# An antibody Fv against a glycosyltransferase family A protein from Enterobacteriaceae

Target sequence: MISVIMCINKYDSYVMPAINSILNQTYKKYELIIVANGNEASDIARVLKNNIKQTENVNIIETNIGQLAFSLNLAISKAKYDIIARMDSDDIALPNRLQKQIKYLIDNELG

Starting Fv, numbered sequentially along each chain: VH: QVQLQQSGTELVMPGASVKMSCKASGYTFTRPIMHWVKQRPGQGLEWIGSIFPLNGYISHNEKFKGKATLTVDESSSTAYMQLSSLTSEDSAVYFCSRNDKRQPVMAYWGQGTSVTVSS VL: DIVLTQSPAILSVSPGERVSFSCRASQNVHKFLHWYQQRTNESPRLIIKYAKDLVSGIPSRFSGSGSGTDFTLSINSVESEDIADYYCQQSFNQSYTFGGGTKLELK

Every structure and outcome here was computed, and nothing was measured in a laboratory.

## CDR-L3 and the neighboring loops

The first design combined heavy-chain N55->D with light-chain N93->H and Q94->E, and it came out far behind the starting Fv in the prediction. Originally, heavy-chain N55 rested against target I92, and light-chain N93 only grazed target N50 and N51. Light-chain Q94 hydrogen-bonded to target Y11, lay against M16 and N51, and made a backbone hydrogen bond with N51. The variant could not be placed reliably, so its contacts offered no explanation.

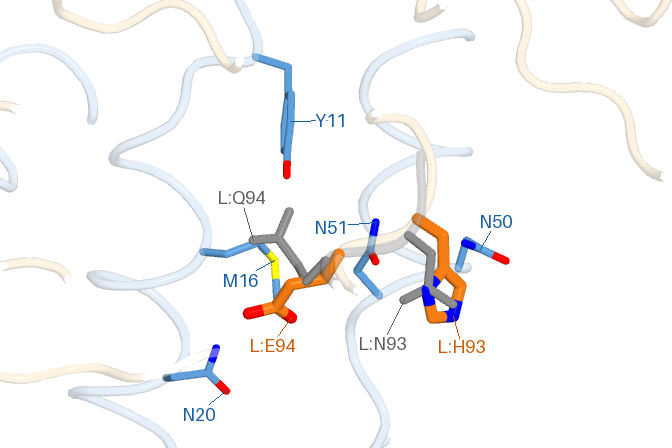
Light-chain Q94->E and N93->H near target Y11, M16, N50 and N51, with old side chains in gray, new ones in orange and target residues in blue. Only one of the repeated predictions is pictured each time, with dashes for its possible hydrogen bonds; the description keeps to bonds found in a majority of the models.

The next design made light-chain F32->T, N93->H and Q94->N, a set predicted to be very harmful. Light-chain F32 had covered target V47, which a small threonine might do poorly, and asparagine has less reach than glutamine. Again no dependable pose emerged. Both designs so far contained N93->H, but neither isolated it.

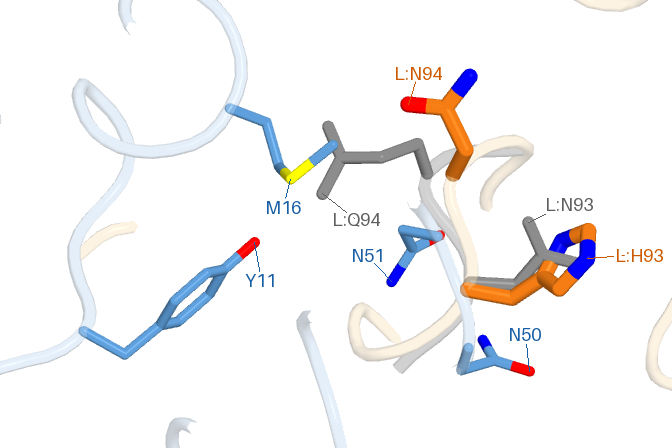
Light-chain Q94->N and N93->H, laid onto the earlier design's pose, near target Y11, M16, N50 and N51.

## The heavy-chain loops and their light-chain partners

Heavy-chain R102->W with light-chain H30->E fell far behind in the prediction. The arginine had formed salt bridges with target D12 and D90, leaned on Y14 and made backbone hydrogen bonds with S13. The histidine had rested on target R46. Tryptophan cannot form salt bridges, but without a trustworthy pose the loss could not be traced to either replacement.

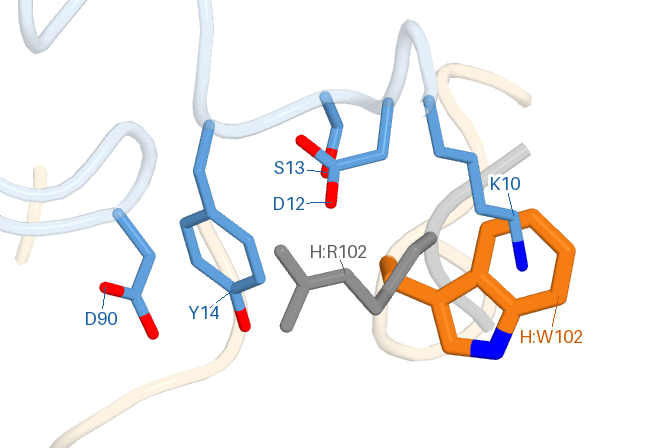
Heavy-chain R102->W beside target D12, S13, Y14 and D90.

Heavy-chain R102->F and P104->L, together with light-chain N93->Q, were predicted to be harmless, leaving the start as the running best. Phenylalanine gave up the salt bridges but still touched target D12 and Y14 and kept the backbone-to-backbone bond with S13. Where proline had made no steady contact, leucine reached target Y11, D12 and S13. Light-chain position 93 stayed peripheral, while light-chain F32 gained contact with target Y11 and light-chain Q94 lost its hydrogen bond to it. The new packing may have offset the lost polar interactions.

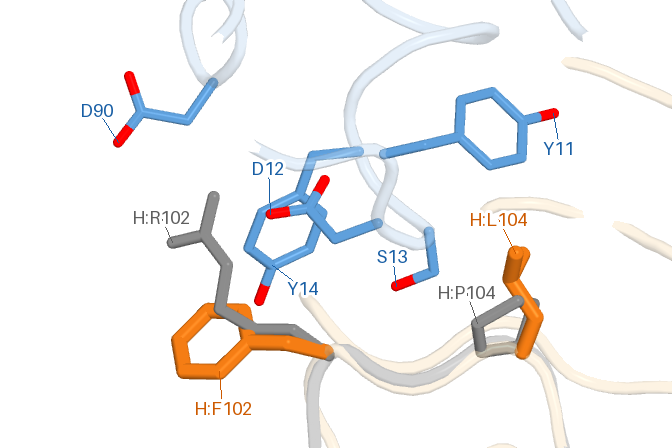
Heavy-chain R102->F and P104->L with target Y11, D12, S13, Y14 and D90.

A design with heavy-chain R31->F and N99->D and light-chain F92->D was predicted to be strongly harmful. Heavy-chain R31 had touched target Y14 and shared a backbone hydrogen bond with it, while heavy-chain N99 bonded to target S13. Light-chain F92 had spread across target R46, V47 and N50, with a backbone bond to N51. Trading that ring for a small charged group plausibly cost packing, although the pose was too uncertain to tell.

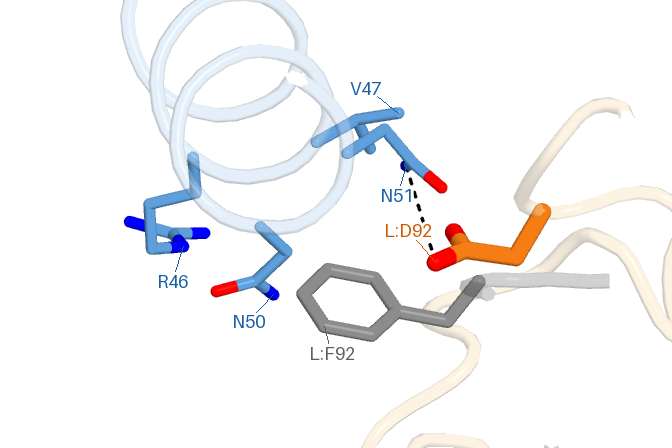
Light-chain F92->D facing target R46, V47, N50 and N51.

Heavy-chain T30->I, R31->K and P104->I came out ahead in the prediction, and all three were carried into the new running best. Position 30 made no steady contact before or after. K31 kept the backbone bond to target Y14 but no longer lay against it, and heavy-chain N99 lost its bond to target S13. Like the earlier leucine, I104 settled against target Y11, D12 and S13, and light-chain F32 again reached Y11. Filling that space with an aliphatic side chain was the likeliest source of the gain, though it was not tested alone.

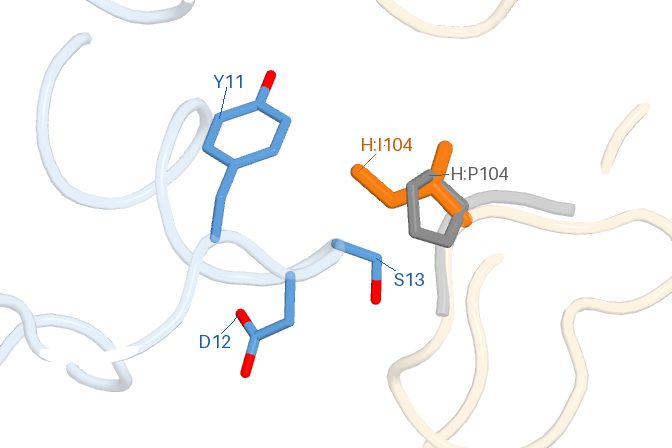
Heavy-chain P104->I beside target Y11, D12 and S13.

Heavy-chain I33->T and N55->Q with light-chain N93->S came out about level in the prediction and were not kept. Threonine only brushed target S13, where isoleucine had sat firmly, and heavy-chain K31 lost its backbone bond to target Y14. Glutamine preserved the contact with target I92, and serine remained at the fringe of target N50 and N51. These modest losses were apparently tolerated.

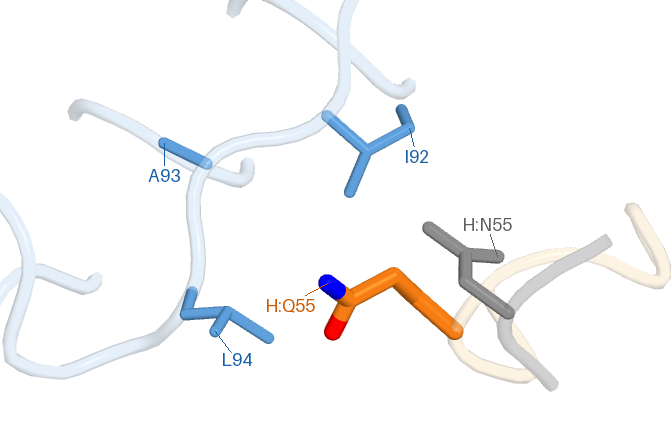
Heavy-chain N55->Q near target I92, A93 and L94.

## The rim of the interface

Light-chain N93->S, this time paired with heavy-chain D100->Y, was predicted to be helpful, and both replacements joined the running best. Neither aspartate nor tyrosine at heavy-chain position 100 touched the target steadily, and the serine still only skimmed target N50 and N51. The contacts did not explain the improvement.

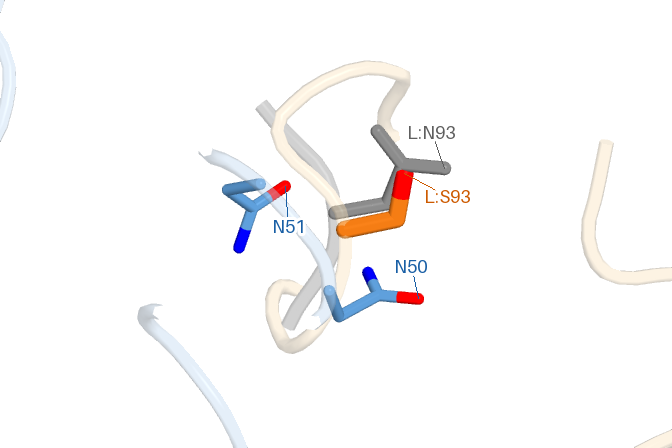
Light-chain N93->S next to target N50 and N51.

With light-chain H30->G and Q94->E, the design moved ahead in the prediction and became the running best. Glycine gave up most of the histidine's contact with target R46, but light-chain N28 gained side-chain and backbone hydrogen bonds to that arginine. Removing the ring may have let the loop approach differently. E94 kept the glutamine's contacts with target M16 and N51, including the backbone bond. Glutamate was thus acceptable here, despite having appeared in the very first design.

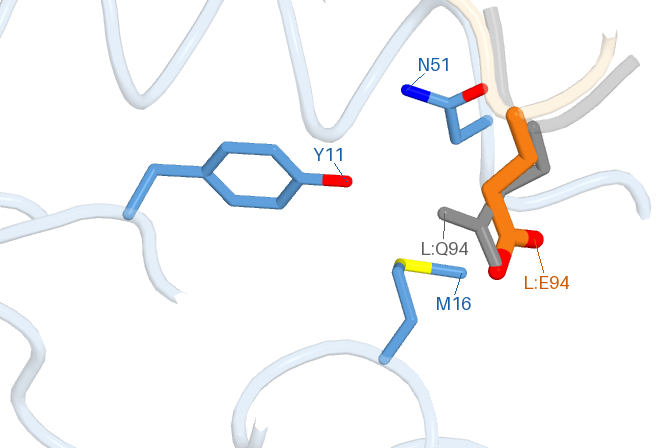
Light-chain Q94->E near target Y11, M16 and N51.

The pair of heavy-chain N55->Q and Q103->E was predicted to be harmful. By this stage N55 only grazed target P17, and the longer glutamine reached target I92. E103 just brushed target S13, where glutamine had made no steady contact, and heavy-chain F52 lost its contact with target Y14. That loss, or added negative charge near the target's acidic loop, might have been responsible. N55->Q had earlier been part of a harmless set.

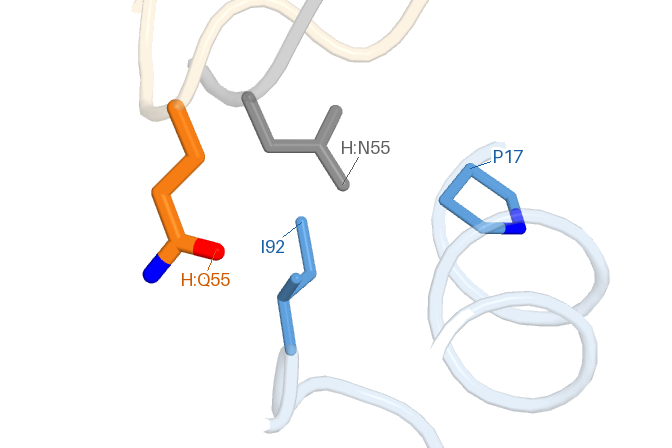
Heavy-chain N55->Q with target P17 and I92.

## The aromatic contacts and their surroundings

Heavy-chain K31->R with light-chain F92->N came out behind in the prediction. Arginine hydrogen-bonded to target Y14, which lysine had by then hardly touched. Asparagine kept the backbone bond to target N51 but lost the ring's contacts with R46, V47 and N50, and the bonds from light-chain N28 to target R46 also vanished. The lost contacts on this helix probably outweighed the new hydrogen bond.

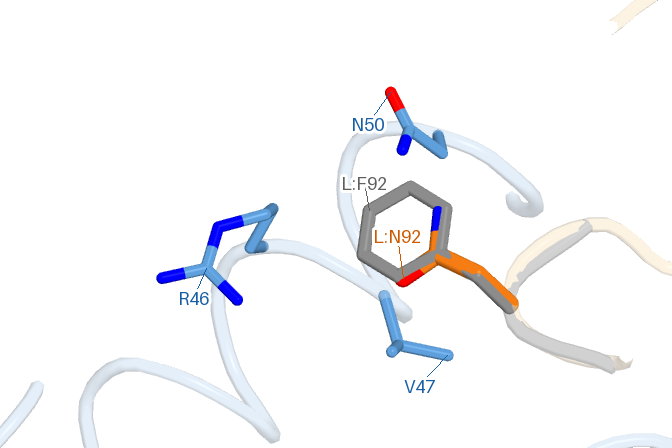
Light-chain F92->N facing target R46, V47 and N50.

Heavy-chain F52->I and R102->W were predicted to be very harmful. Isoleucine held on to target P17 but lost the phenylalanine's contact with Y14. Tryptophan retained the contacts with target D12 and Y14 and the backbone bonds with S13, but not the salt bridge to D12. New hydrogen bonds from heavy-chain K31 to target Y14 and from light-chain Q27 to target N50 did not compensate. Since a design with phenylalanine at 102 had been tolerated, lost charge alone seemed an incomplete explanation. Tryptophan's bulk or the missing ring at 52 may have contributed.

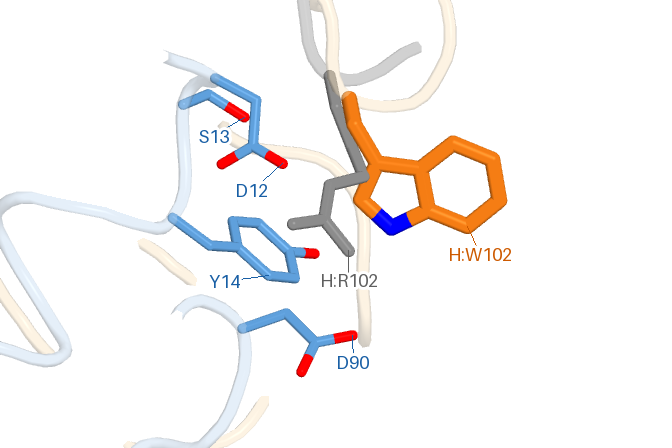
Heavy-chain R102->W with target D12, S13, Y14 and D90.

Heavy-chain N55->K and Y57->V, along with light-chain S93->T, finished far behind in the prediction. Y57 had lain along target M16, P17 and N20 and hydrogen-bonded to N20. Valine did none of this and instead touched target I92, as did K55. Heavy-chain F52 also shifted, gaining target I92 and losing P17. Light-chain T93 stayed marginal, while light-chain E94 gained a bond to target N20. Contact with I92 appeared to be a poor substitute for covering the helix.

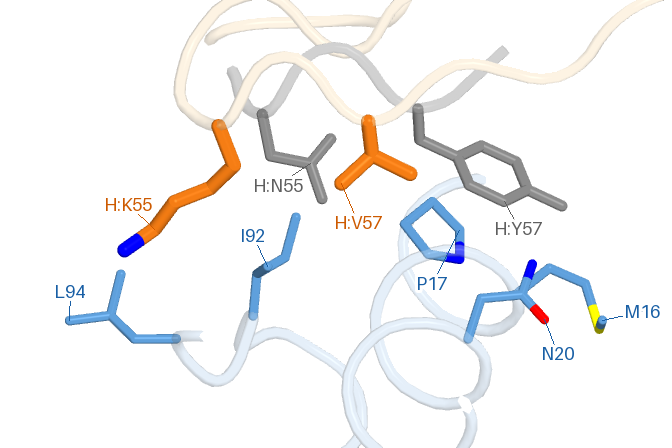
Heavy-chain Y57->V and N55->K near target M16, P17, N20 and I92.

For heavy-chain I104->F with light-chain S91->N, the predicted harm was large. Phenylalanine touched target Y11, D12 and S13 just as isoleucine had. Asparagine lost the serine's faint contact with target Y11, and heavy-chain F52 gained one with target I92. These small changes did not account for the drop, though crowding by the larger side chains was one possibility.

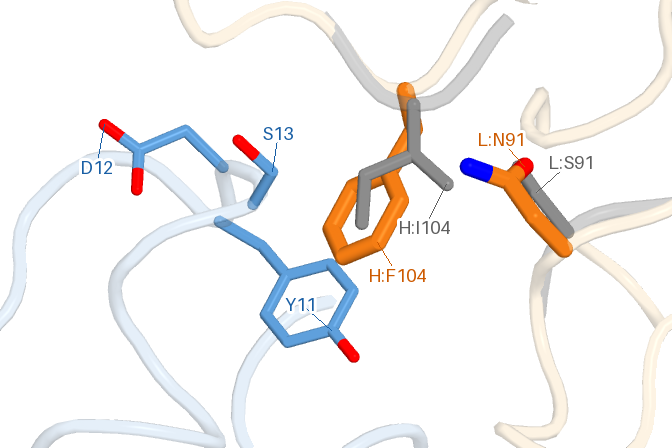
Heavy-chain I104->F and light-chain S91->N beside target Y11, D12 and S13.

Heavy-chain F52->K and Y57->N left the design behind the running best in the prediction. Lysine still reached target P17 but not Y14, and asparagine lost all the tyrosine's steady contacts with target M16, P17 and N20. Flexible or short polar side chains presumably covered this largely nonpolar surface less well than the rings had.

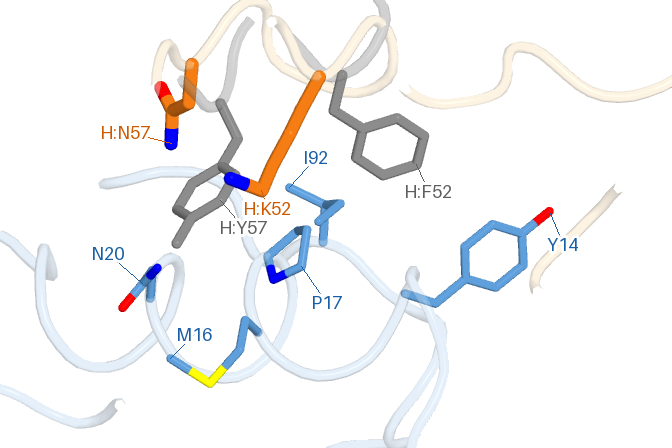
Heavy-chain Y57->N and F52->K with target Y14, M16, P17 and N20.

Heavy-chain I33->A with light-chain N28->M and F92->L was predicted to be strongly harmful. Alanine no longer reached target S13, and methionine lay against target R46 without the asparagine's hydrogen bonds. Leucine preserved the phenylalanine's contacts with target R46, V47, N50 and N51, while light-chain F32 gained target D43. The losses at S13 and R46 were the more visible suspects, though a poorer fit by leucine could not be excluded.

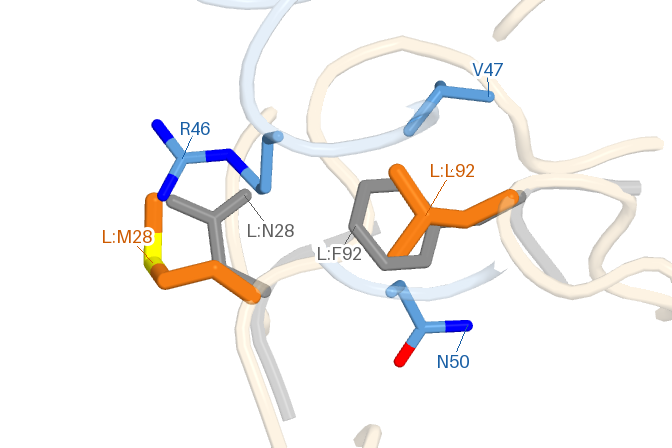
Light-chain F92->L and N28->M near target R46, V47 and N50.

## The whole interface

The best design overall carried heavy-chain T30->I, R31->K, D100->Y and P104->I, plus light-chain H30->G, N93->S and Q94->E. It came out far ahead of the start in the prediction, with an interface modelled at moderate confidence.

Its sequence: VH: QVQLQQSGTELVMPGASVKMSCKASGYTFIKPIMHWVKQRPGQGLEWIGSIFPLNGYISHNEKFKGKATLTVDESSSTAYMQLSSLTSEDSAVYFCSRNYKRQIVMAYWGQGTSVTVSS VL: DIVLTQSPAILSVSPGERVSFSCRASQNVGKFLHWYQQRTNESPRLIIKYAKDLVSGIPSRFSGSGSGTDFTLSINSVESEDIADYYCQQSFSESYTFGGGTKLELK

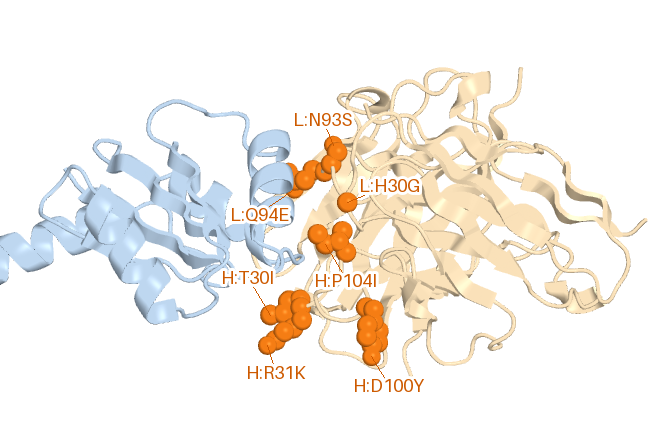
The whole final complex, with the target in pale blue, the binder in pale orange and side chains that differ from the start as orange spheres.

Because replacements always came in groups, the preferences at individual positions remained inferences. At the target's Y11 to S13 loop, the predictions favored an aliphatic side chain at heavy-chain 104, with heavy-chain I33 against S13 and light-chain F32 spanning Y11 and V47. Heavy-chain R102 supplied a salt bridge to target D12 and backbone bonds to S13, although phenylalanine was tolerated alongside L104.

Along the target helix from Y14 to N20, the predictions favored rings at heavy-chain 52 and 57, with the tyrosine also bonding to N20 and heavy-chain L54 adding contact with Y14. On the helix bearing target R46, they favored a broad hydrophobic side chain such as light-chain F92 and a hydrogen-bonding partner such as light-chain N28, with glycine nearby at 30. Light-chain E94 lay against target M16 and N51, and light-chain K31 formed a salt bridge with target E40.

The predictions argued against designs that stripped the rings from heavy-chain 52 and 57 or light-chain 92, or that traded coverage of the Y14 to N20 helix for contact with target I92. Tryptophan at heavy-chain 102, phenylalanine at heavy-chain 104 and histidine at light-chain 93 appeared only in designs predicted to be much worse.